The site on this target is a chemical patchwork: positively charged arginines and lysines on its strands lie beside greasy leucines and a tyrosine on its helices. A binder has to answer the charge with acids and still bury enough oily surface to hold on, without letting one demand spoil the other.

The target is the small ribosomal subunit protein eS24 from Candidatus Woesearchaeota archaeon, and the binder is a 64-residue minibinder. Structures and outcomes alike were computed, not measured: each effect came from comparing how a structure prediction model scored the interfaces.

Target sequence: MEIGKLKEIEMPLLARKRIKFDLEHPGSSTPSKQALKEEIAKKYGTKPELVAIRHIYTRFGLQKAKVIANIYEDEKTLKYLEPPKGKKSEPKKAAK
Starting binder: SEDREMRRRMLPRFRRDLRRFPPEIAREAIEEILKVVEDPDISVEDVGEDMADILLILDKKYGQ

This is the structural model for those sequences.
Amino acid sequence: MEIGKLKEIEMPLLARKRIKFDLEHPGSSTPSKQALKEEIAKKYGTKPELVAIRHIYTRFGLQKAKVIANIYEDEKTLKYLEPPKGKKSEPKKAAK
Amino acid sequence: SEDREMRRRMLPRFRRDLRRFPPEIAREAIEEILKVVEDPDISVEDVGEDMADILLILDKKYGQ
Repeated sequence: MEIGKLKEIEMPLLARKRIKFDLEHPGSSTPSKQALKEEIAKKYGTKPELVAIRHIYTRFGLQKAKVIANIYEDEKTLKYLEPPKGKKSEPKKAAK
Repeated sequence: SEDREMRRRMLPRFRRDLRRFPPEIAREAIEEILKVVEDPDISVEDVGEDMADILLILDKKYGQ
């Protein structure tokens, strides 16, 4: 998989960094959230447990996606804020 | 889709929700959320989630 157009937004009130990037995965299916967490953690020198994937926006018929993720300074904040609590999102917490 | 105008209309509601916190903290929260609101890759749902995240953290630190 290949990460492109990486942008970062510092969110100091939330003790996290928001990242967004394009993901290209020619010849394969969209990577899992766990695979993305591991790749992001490797890139930033942190633990997968401090990375949360908020959204993966796939493009119809393309091997491309746009990923929205948060990298936290500590697990307490991550566990407090993830999964998101705004508008009611997916109920079952499908991510494991 | 292009939700930027709708996202900006969310700001007055967020400002009202922030009135229970100290003014300097409310300003910091607005500055932080504006970075998200102006990003064309961020949806209305994402903005709402981030606003809720900010309110949750501020309630824990300064509120009820």

In the starting model, the binder's helix 2 ran along target residues Ile9 to Leu13, with Glu32 hydrogen-bonding to the backbone of Leu13. A loop placed Asp39 and Asp41 at target Lys20. Helix 3 set Glu49, Asp50 and Asp53 among target Arg16, Arg18 and Arg54, while Ile54, Leu56 and Ile57 covered target Leu14, Tyr80 and Leu81. This was the first parent.

## Design 1: positions 29 and 39

The changes were Ala29 to Leu, on helix 2, and Asp39 to Pro, in the loop. Ala29 had only grazed target Leu13; Asp39 had formed a salt bridge with target Lys20.

Binding was evaluated for the pair, which in prediction hurt binding badly. The parent was kept. The model found no trustworthy placement for either new side chain. Proline cannot carry the negative charge that met Lys20, a probable part of the loss, though Leu29 was not tested apart.

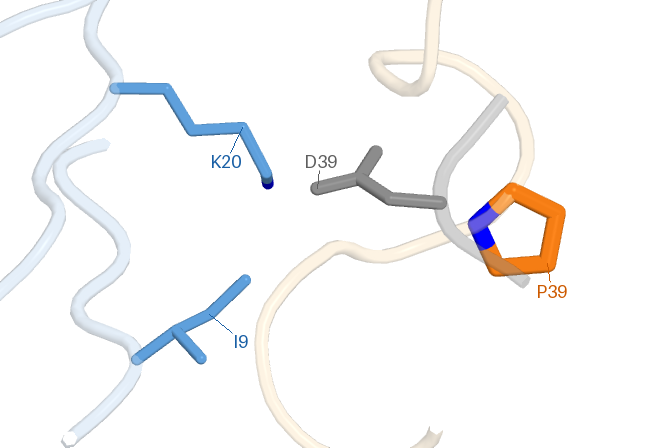
Asp39 to Pro, laid onto the parent's pose near target Ile9 and Lys20, with the old side chain gray, the new one orange and the target's residues blue. Throughout, dashed lines are the polar contacts of just the one model drawn; a bond that most other predictions lack is treated as absent in the text.

## Design 2: positions 41, 49, 50 and 52

Four changes were made: Asp41 to Phe, Glu49 to Trp, Asp50 to Val and Ala52 to Leu. Asp41 had paired with target Lys20, Glu49 with Arg54, and Asp50 with Arg16 and Arg18. Ala52 had only brushed the target, near Lys85.

Together they likely made a looser binder than the parent, which stayed in place. Phe41 moved to target Lys66, Trp49 to Pro91, and Val50 kept only Met11; Leu52 found no lasting contact. Three acids had gone from a basic surface, which probably mattered, but the changes cannot be separated.

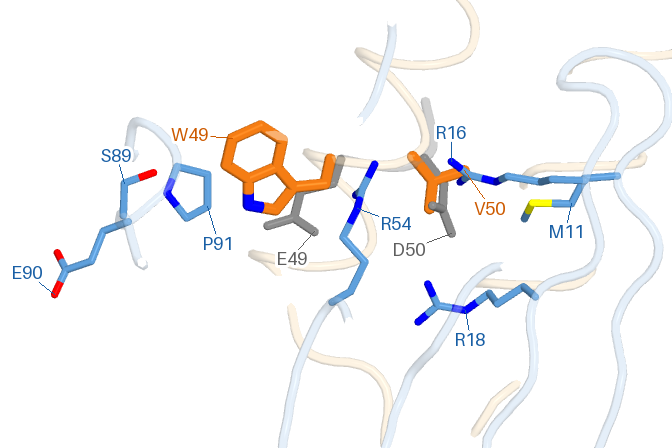
Glu49 to Trp and Asp50 to Val, with target Met11, Arg16, Arg18, Arg54, Ser89, Glu90 and Pro91.

## Design 3: position 54

The single change was Ile54 to Phe, on helix 3, where the isoleucine had sat against target Leu14.

Introduced into the binder, Phe54 gave a predicted affinity that was improved, and this design became the parent. The ring reached both Leu13 and Leu14 of the target, and the binder's Ile25 now met Leu13 as well. A larger nonpolar side chain probably suited this greasy spot better.

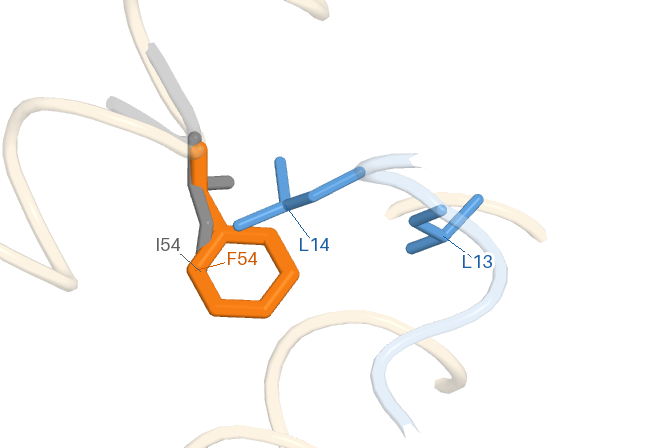
Ile54 to Phe, beside target Leu13 and Leu14.

## Design 4: positions 32 and 46

The changes were Glu32 to His, on helix 2, and Asp46 to Glu, on helix 3. Glu32 had lain over target Met11, Pro12 and Leu13 and hydrogen-bonded to the backbone of Leu13. Asp46 had hydrogen-bonded to target His55 and Tyr57.

Binding was evaluated for both together, and the prediction was a large loss. The parent was retained. His32 kept Met11 and Pro12 but lost Leu13 and its hydrogen bond, while Glu46 turned to target Lys20 and Ile68. Ile25 and Lys35 also lost their packing on the target. The missing hydrogen bond may be part of the cause.

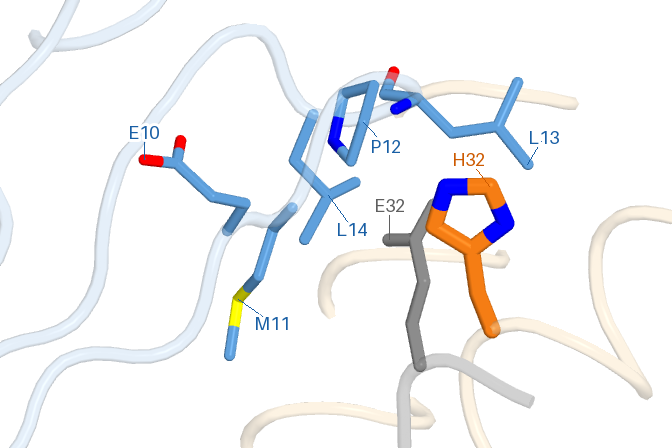
Glu32 to His, with target Glu10, Met11, Pro12, Leu13 and Leu14.

## Design 5: position 56

Leu56 to Arg was the only change. On helix 3, the leucine had rested on target Leu81 and Lys85.

This likely made the binder neither tighter nor looser than the parent, which did not change. Arg56 hydrogen-bonded to the backbone of target Tyr80 and lay against Tyr80 and Lys85. The new polar contact may have made up for the lost contact with Leu81.

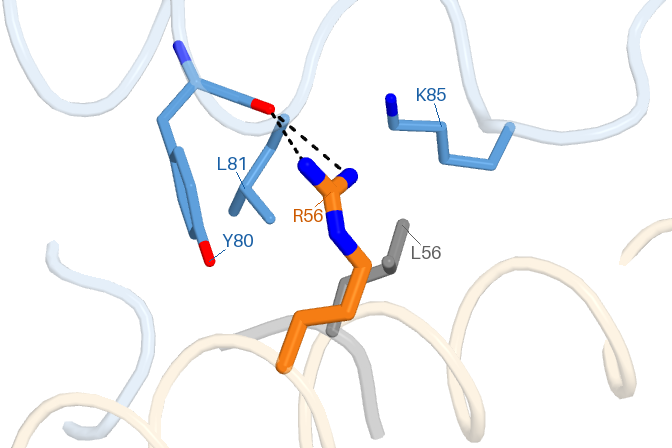
Leu56 to Arg, with target Tyr80, Leu81 and Lys85.

## Design 6: positions 28, 45, 46 and 56

The changes were Glu28 to Asp, Glu45 to Pro, Asp46 to Glu and Leu56 to Tyr. Glu28 had touched target Leu13, Glu45 had skimmed His55, Asp46 had hydrogen-bonded to His55 and Tyr57, and Leu56 had covered Leu81 and Lys85.

Introduced together, they gave a predicted affinity that was conserved, and the parent stood. Asp28 still met Leu13; Glu46 kept Tyr57 and added Ile68; Tyr56 added Tyr80. Pro45 had no steady contact. The loop acids lost their salt bridges to target Lys20, and Asp41 gained one to Lys7. Gains and losses may have offset each other.

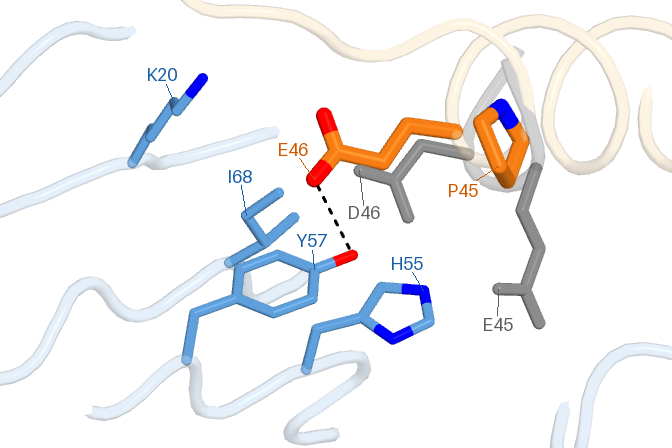
Asp46 to Glu and Glu45 to Pro, with target Lys20, His55, Tyr57 and Ile68.

## Design 7: positions 45, 52, 54 and 56

All four changes were on helix 3: Glu45 to Tyr, Ala52 to Met, Phe54 to Tyr and Leu56 to Arg. Glu45 and Ala52 had hardly met the target. Phe54 had covered target Leu13 and Leu14, and Leu56 had covered Leu81 and Lys85.

Binding was evaluated for the set, which helped in prediction; all four were carried forward in the new parent. Tyr54 kept both leucines, and Arg56 again hydrogen-bonded to the backbone of target Tyr80, although its charge sat near that of Lys85. Tyr45 and Met52 gained little. Arg56 alone had made no difference, and the contacts do not show where the gain arose.

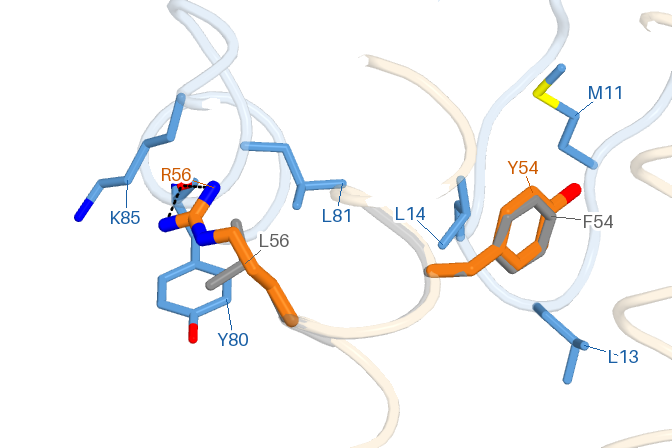
Leu56 to Arg and Phe54 to Tyr, with target Met11, Leu13, Leu14, Tyr80, Leu81 and Lys85.

## Design 8: position 57

Ile57 to Phe was tried alone. The isoleucine, on helix 3, had packed among target Leu14, Tyr80 and Leu81.

The change likely made a looser binder than the parent, which was kept. Phe57 held those three contacts and added target Leu13 and Thr77, but Glu49 lost Pro84 and Asp41 lost Lys66. The bulkier ring may have cost more in its surroundings than it gained.

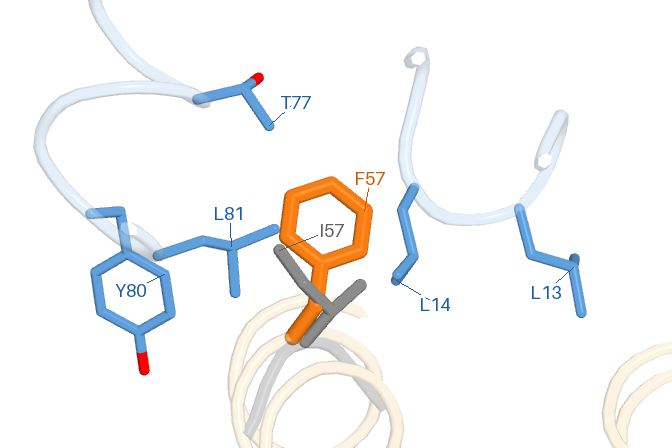
Ile57 to Phe, with target Leu13, Leu14, Thr77, Tyr80 and Leu81.

## Design 9: positions 46, 49, 54 and 61

The changes were Asp46 to Ala, Glu49 to Leu, Tyr54 to Phe and Lys61 to Asp. Asp46 had hydrogen-bonded to target His55 and Tyr57. Glu49 had paired with Arg54, hydrogen-bonded to His55 and touched Pro84. Tyr54 had covered Leu13 and Leu14, and Lys61 had barely reached Leu13.

Introduced together, they left the predicted affinity conserved, and the parent remained. Leu49 kept Pro84 and Phe54 kept both leucines; Ala46 and Asp61 had no steady contact. The lost polar contacts were perhaps worth little here, or were offset within the set.

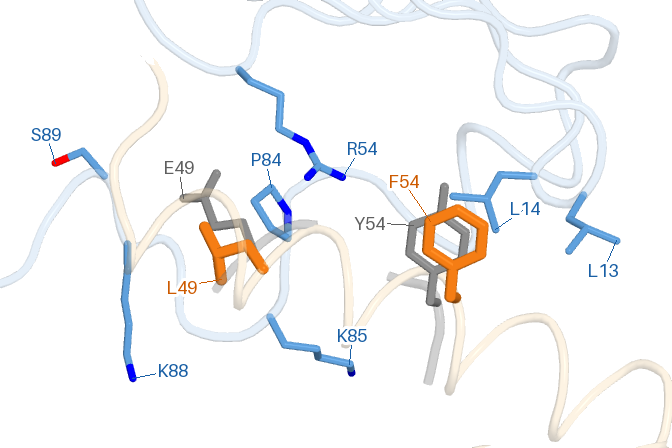
Glu49 to Leu and Tyr54 to Phe, with target Leu13, Leu14, Arg54, Pro84, Lys85, Lys88 and Ser89.

## Design 10: position 60

The change was Lys60 to Arg, late in helix 3, where the lysine had lain against target Tyr80.

Binding was evaluated for this swap, which in prediction neither helped nor hurt. The parent was unchanged. Arg60 also lay against Tyr80, as might be expected of another long, positively charged side chain.

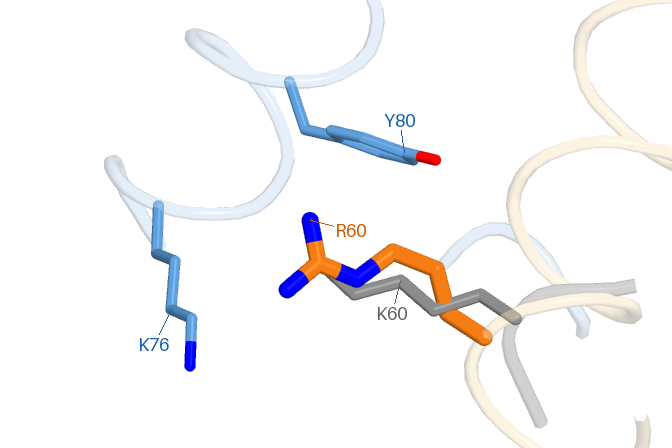
Lys60 to Arg, with target Lys76 and Tyr80.

## Design 11: positions 29 and 53

The changes were Ala29 to Thr and Asp53 to Pro. Ala29 had grazed target Leu13. Asp53, within helix 3, had formed salt bridges with target Arg16 and Arg54 and touched Leu81.

The pair likely made a much looser binder than the parent, which was kept. Thr29 still grazed Leu13. Pro53 met Leu14 and Leu81 but neither arginine, and Asp50 lost its salt bridge with Arg16. Proline removes the charge and fits poorly inside a helix, so it is the likelier culprit, though not proven alone.

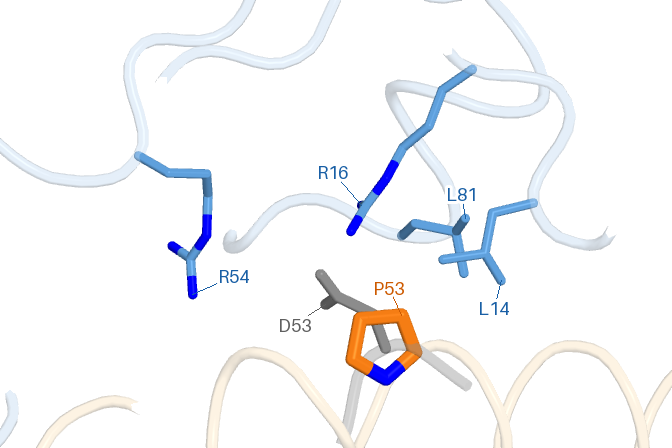
Asp53 to Pro, with target Leu14, Arg16, Arg54 and Leu81.

## Design 12: positions 28 and 42

The changes were Glu28 to Gln, on helix 2, and Ile42 to Met, in the loop before helix 3. Glu28 had touched target Leu13, and Ile42 had covered Ile68.

Introduced together, they gave a predicted affinity that was improved, and both were carried into the new parent. Gln28 kept Leu13, while Met42 covered Arg18 as well as Ile68. Methionine's longer side chain may have helped, but the two changes were not separated.

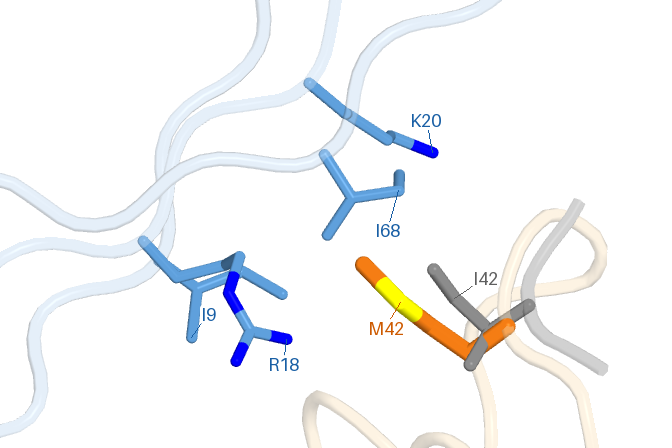
Ile42 to Met, with target Ile9, Arg18, Lys20 and Ile68.

## Design 13: positions 25 and 42

The changes were Ile25 to Asn, on helix 2, and Met42 to Asp. Ile25 had packed against target Leu13, and Met42 against Arg18 and Ile68.

Binding was evaluated for the pair, and the prediction was a large loss. The parent stayed. Asn25 only skimmed Leu13. Asp42 formed a salt bridge with target Lys20, but Asp41 lost its own there. Two nonpolar contacts had given way to polar side chains, a plausible cause.

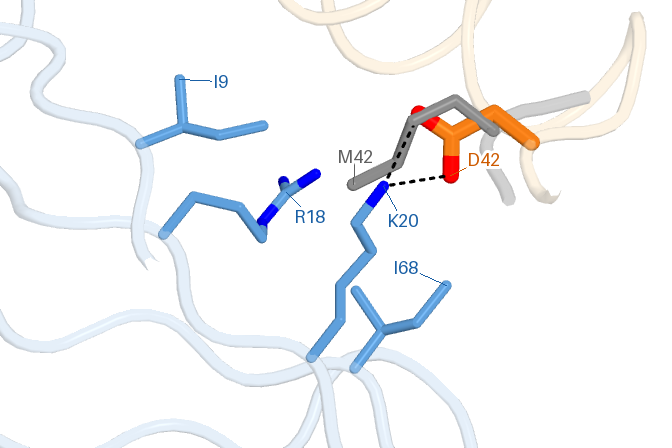
Met42 to Asp, with target Ile9, Arg18, Lys20 and Ile68.

## Design 14: positions 28, 42, 45 and 56

Four positions went back to their starting residues: Gln28 to Glu, Met42 to Ile, Tyr45 to Glu and Arg56 to Leu. Gln28 had touched target Leu13, Met42 had covered Arg18 and Ile68, and Arg56 had held the backbone of Tyr80. Tyr45 had no steady contact.

The set likely made a looser binder than the parent, which was retained. Glu28 kept Leu13, Ile42 only grazed Ile68, and Leu56 met Tyr80 and Leu81. The weaker cover from position 42 may have contributed, but the changes came together.

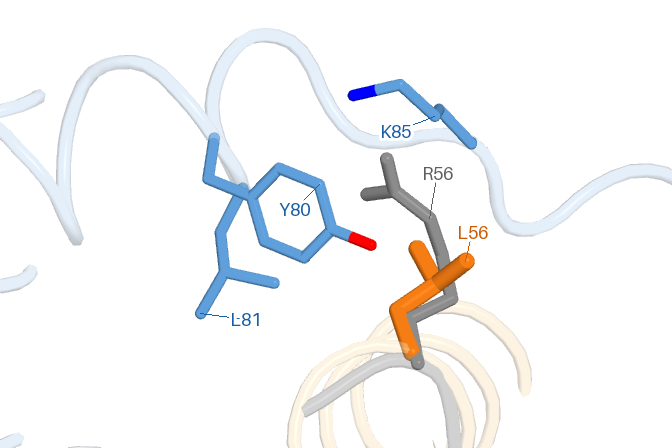
Arg56 to Leu, with target Tyr80, Leu81 and Lys85.

## Design 15: position 46

Asp46 to Ser was the only change. The aspartate had hydrogen-bonded to target His55 and Tyr57.

Introduced into the binder, Ser46 gave a predicted affinity that was conserved, and the parent stood. The serine made only slight contact with Arg18, His55 and Tyr57, so the model seemed to place little weight on those hydrogen bonds.

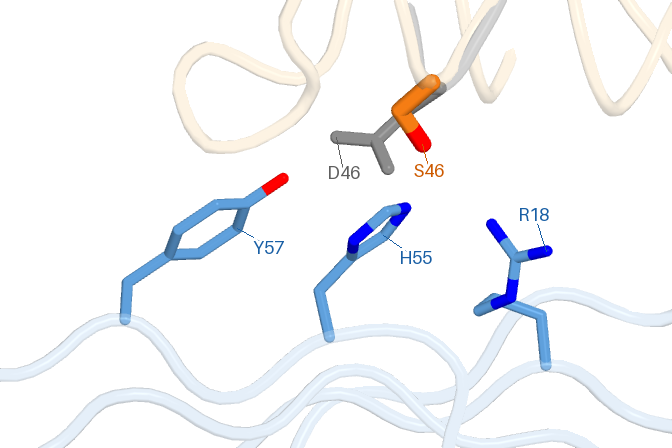
Asp46 to Ser, with target Arg18, His55 and Tyr57.

## Design 16: positions 36, 49, 54 and 60

The changes were Val36 to Thr, Glu49 to Phe, Tyr54 to Lys and Lys60 to Met. Val36 had brushed target Ile9 and Met11. Glu49 had paired with Arg54, Tyr54 had covered Leu13 and Leu14, and Lys60 had lain on Tyr80.

Binding was evaluated for all four, which in prediction hurt it badly. The parent was kept. Phe49 barely reached Arg54, Lys54 kept only Leu14, and Met60 lost the target. A charged lysine among leucines is a likely contributor, but not an isolated one.

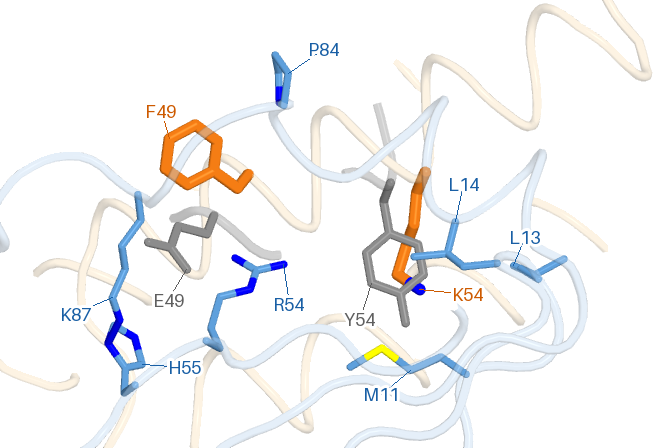
Glu49 to Phe and Tyr54 to Lys, with target Met11, Leu13, Leu14, Arg54, His55, Pro84 and Lys87.

## Design 17: position 56

Arg56 to Ala was tested alone, removing the side chain that had hydrogen-bonded to the backbone of target Tyr80 and lain near Lys85.

It likely made the binder neither tighter nor looser than the parent, which did not change. Ala56 only skimmed Tyr80 and Leu81. Losing the arginine's contacts may have been balanced by relief from the like charge of Lys85.

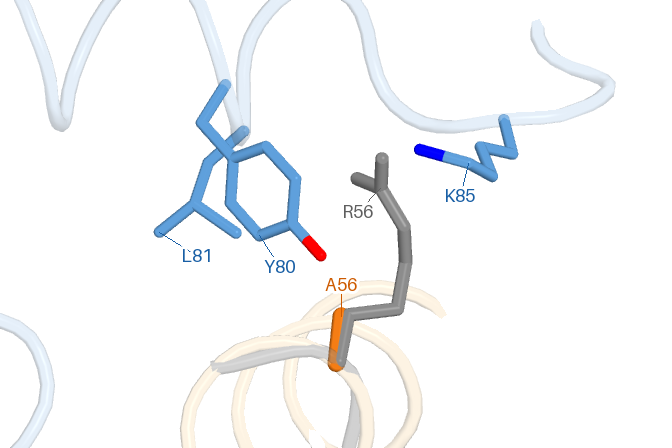
Arg56 to Ala, with target Tyr80, Leu81 and Lys85.

## Design 18: position 35

The change was Lys35 to Gln, on helix 2, where the lysine had rested on target Ile9.

Introduced into the binder, Gln35 gave a predicted affinity that was conserved, and the parent stayed. Glutamine made the same contact with Ile9, so the positive charge appeared unnecessary.

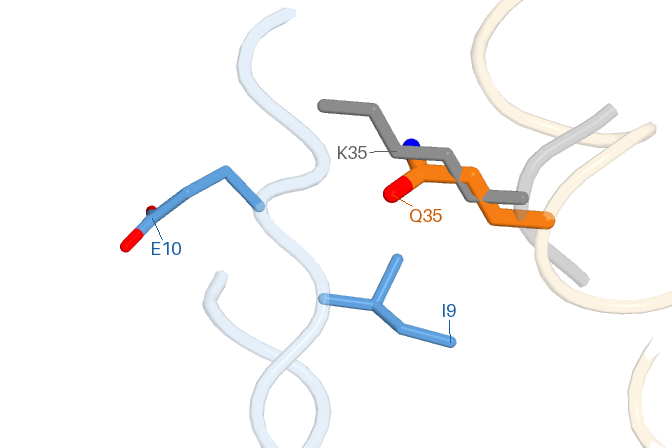
Lys35 to Gln, with target Ile9 and Glu10.

## The final design

The best design overall was the parent set by Gln28 and Met42, which also carried Tyr45, Met52, Tyr54 and Arg56. Its predicted binding was far stronger than that of the starting binder.

Final binder: SEDREMRRRMLPRFRRDLRRFPPEIARQAIEEILKVVEDPDMSVYDVGEDMMDYLRILDKKYGQ

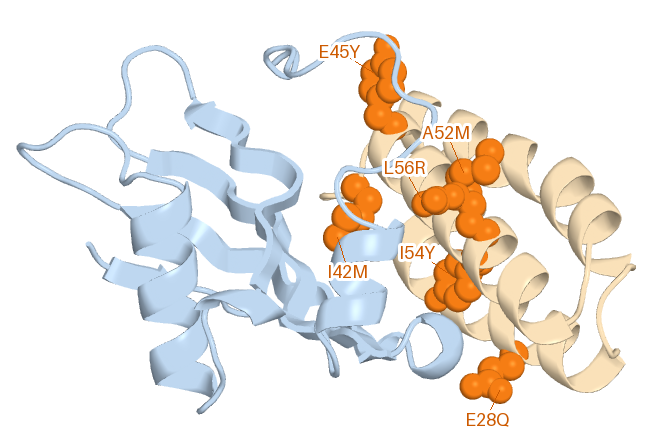
The whole final complex, with the target pale blue, the binder pale orange and the side chains that differ from the start as orange spheres.

## What this target wants

The predictions favor an aromatic side chain at binder position 54, over target Leu13 and Leu14. Phe beat Ile there on its own, Phe and Tyr both served, and Lys appeared only in a much weaker set. Position 57 wants Ile, since the larger Phe was predicted to be worse by itself.

Nonpolar side chains also looked favorable at 25, against Leu13, and at 42, where Met covered Arg18 and Ile68. The evidence at both comes from combined changes.

Acids suit the basic patch: Asp39 and Asp41 near target Lys20, and Asp50 and Asp53 near Arg16, Arg18 and Arg54. Every set that removed one of them was predicted to be weaker, though none was replaced alone. Glu32, which holds the backbone of Leu13, carries the same support and the same doubt.

Other positions were forgiving. Position 46 took Ser alone and Ala within a neutral set; Glu there appeared in one neutral set and one much weaker one. Position 56 took Leu, Arg or Ala with little effect when changed alone, 60 took Lys or Arg, and 35 took Lys or Gln. Glu49 is less clear: Leu passed in a neutral set, while Trp and Phe appeared only in weaker ones.

The predictions advise against proline at 39 or within helix 3 at 53, although Pro45, near that helix's start, was tolerated in a neutral set. They also advise against polar or charged replacements where the binder meets leucines. Nor do they support assuming that a larger side chain with more contacts will raise the predicted affinity.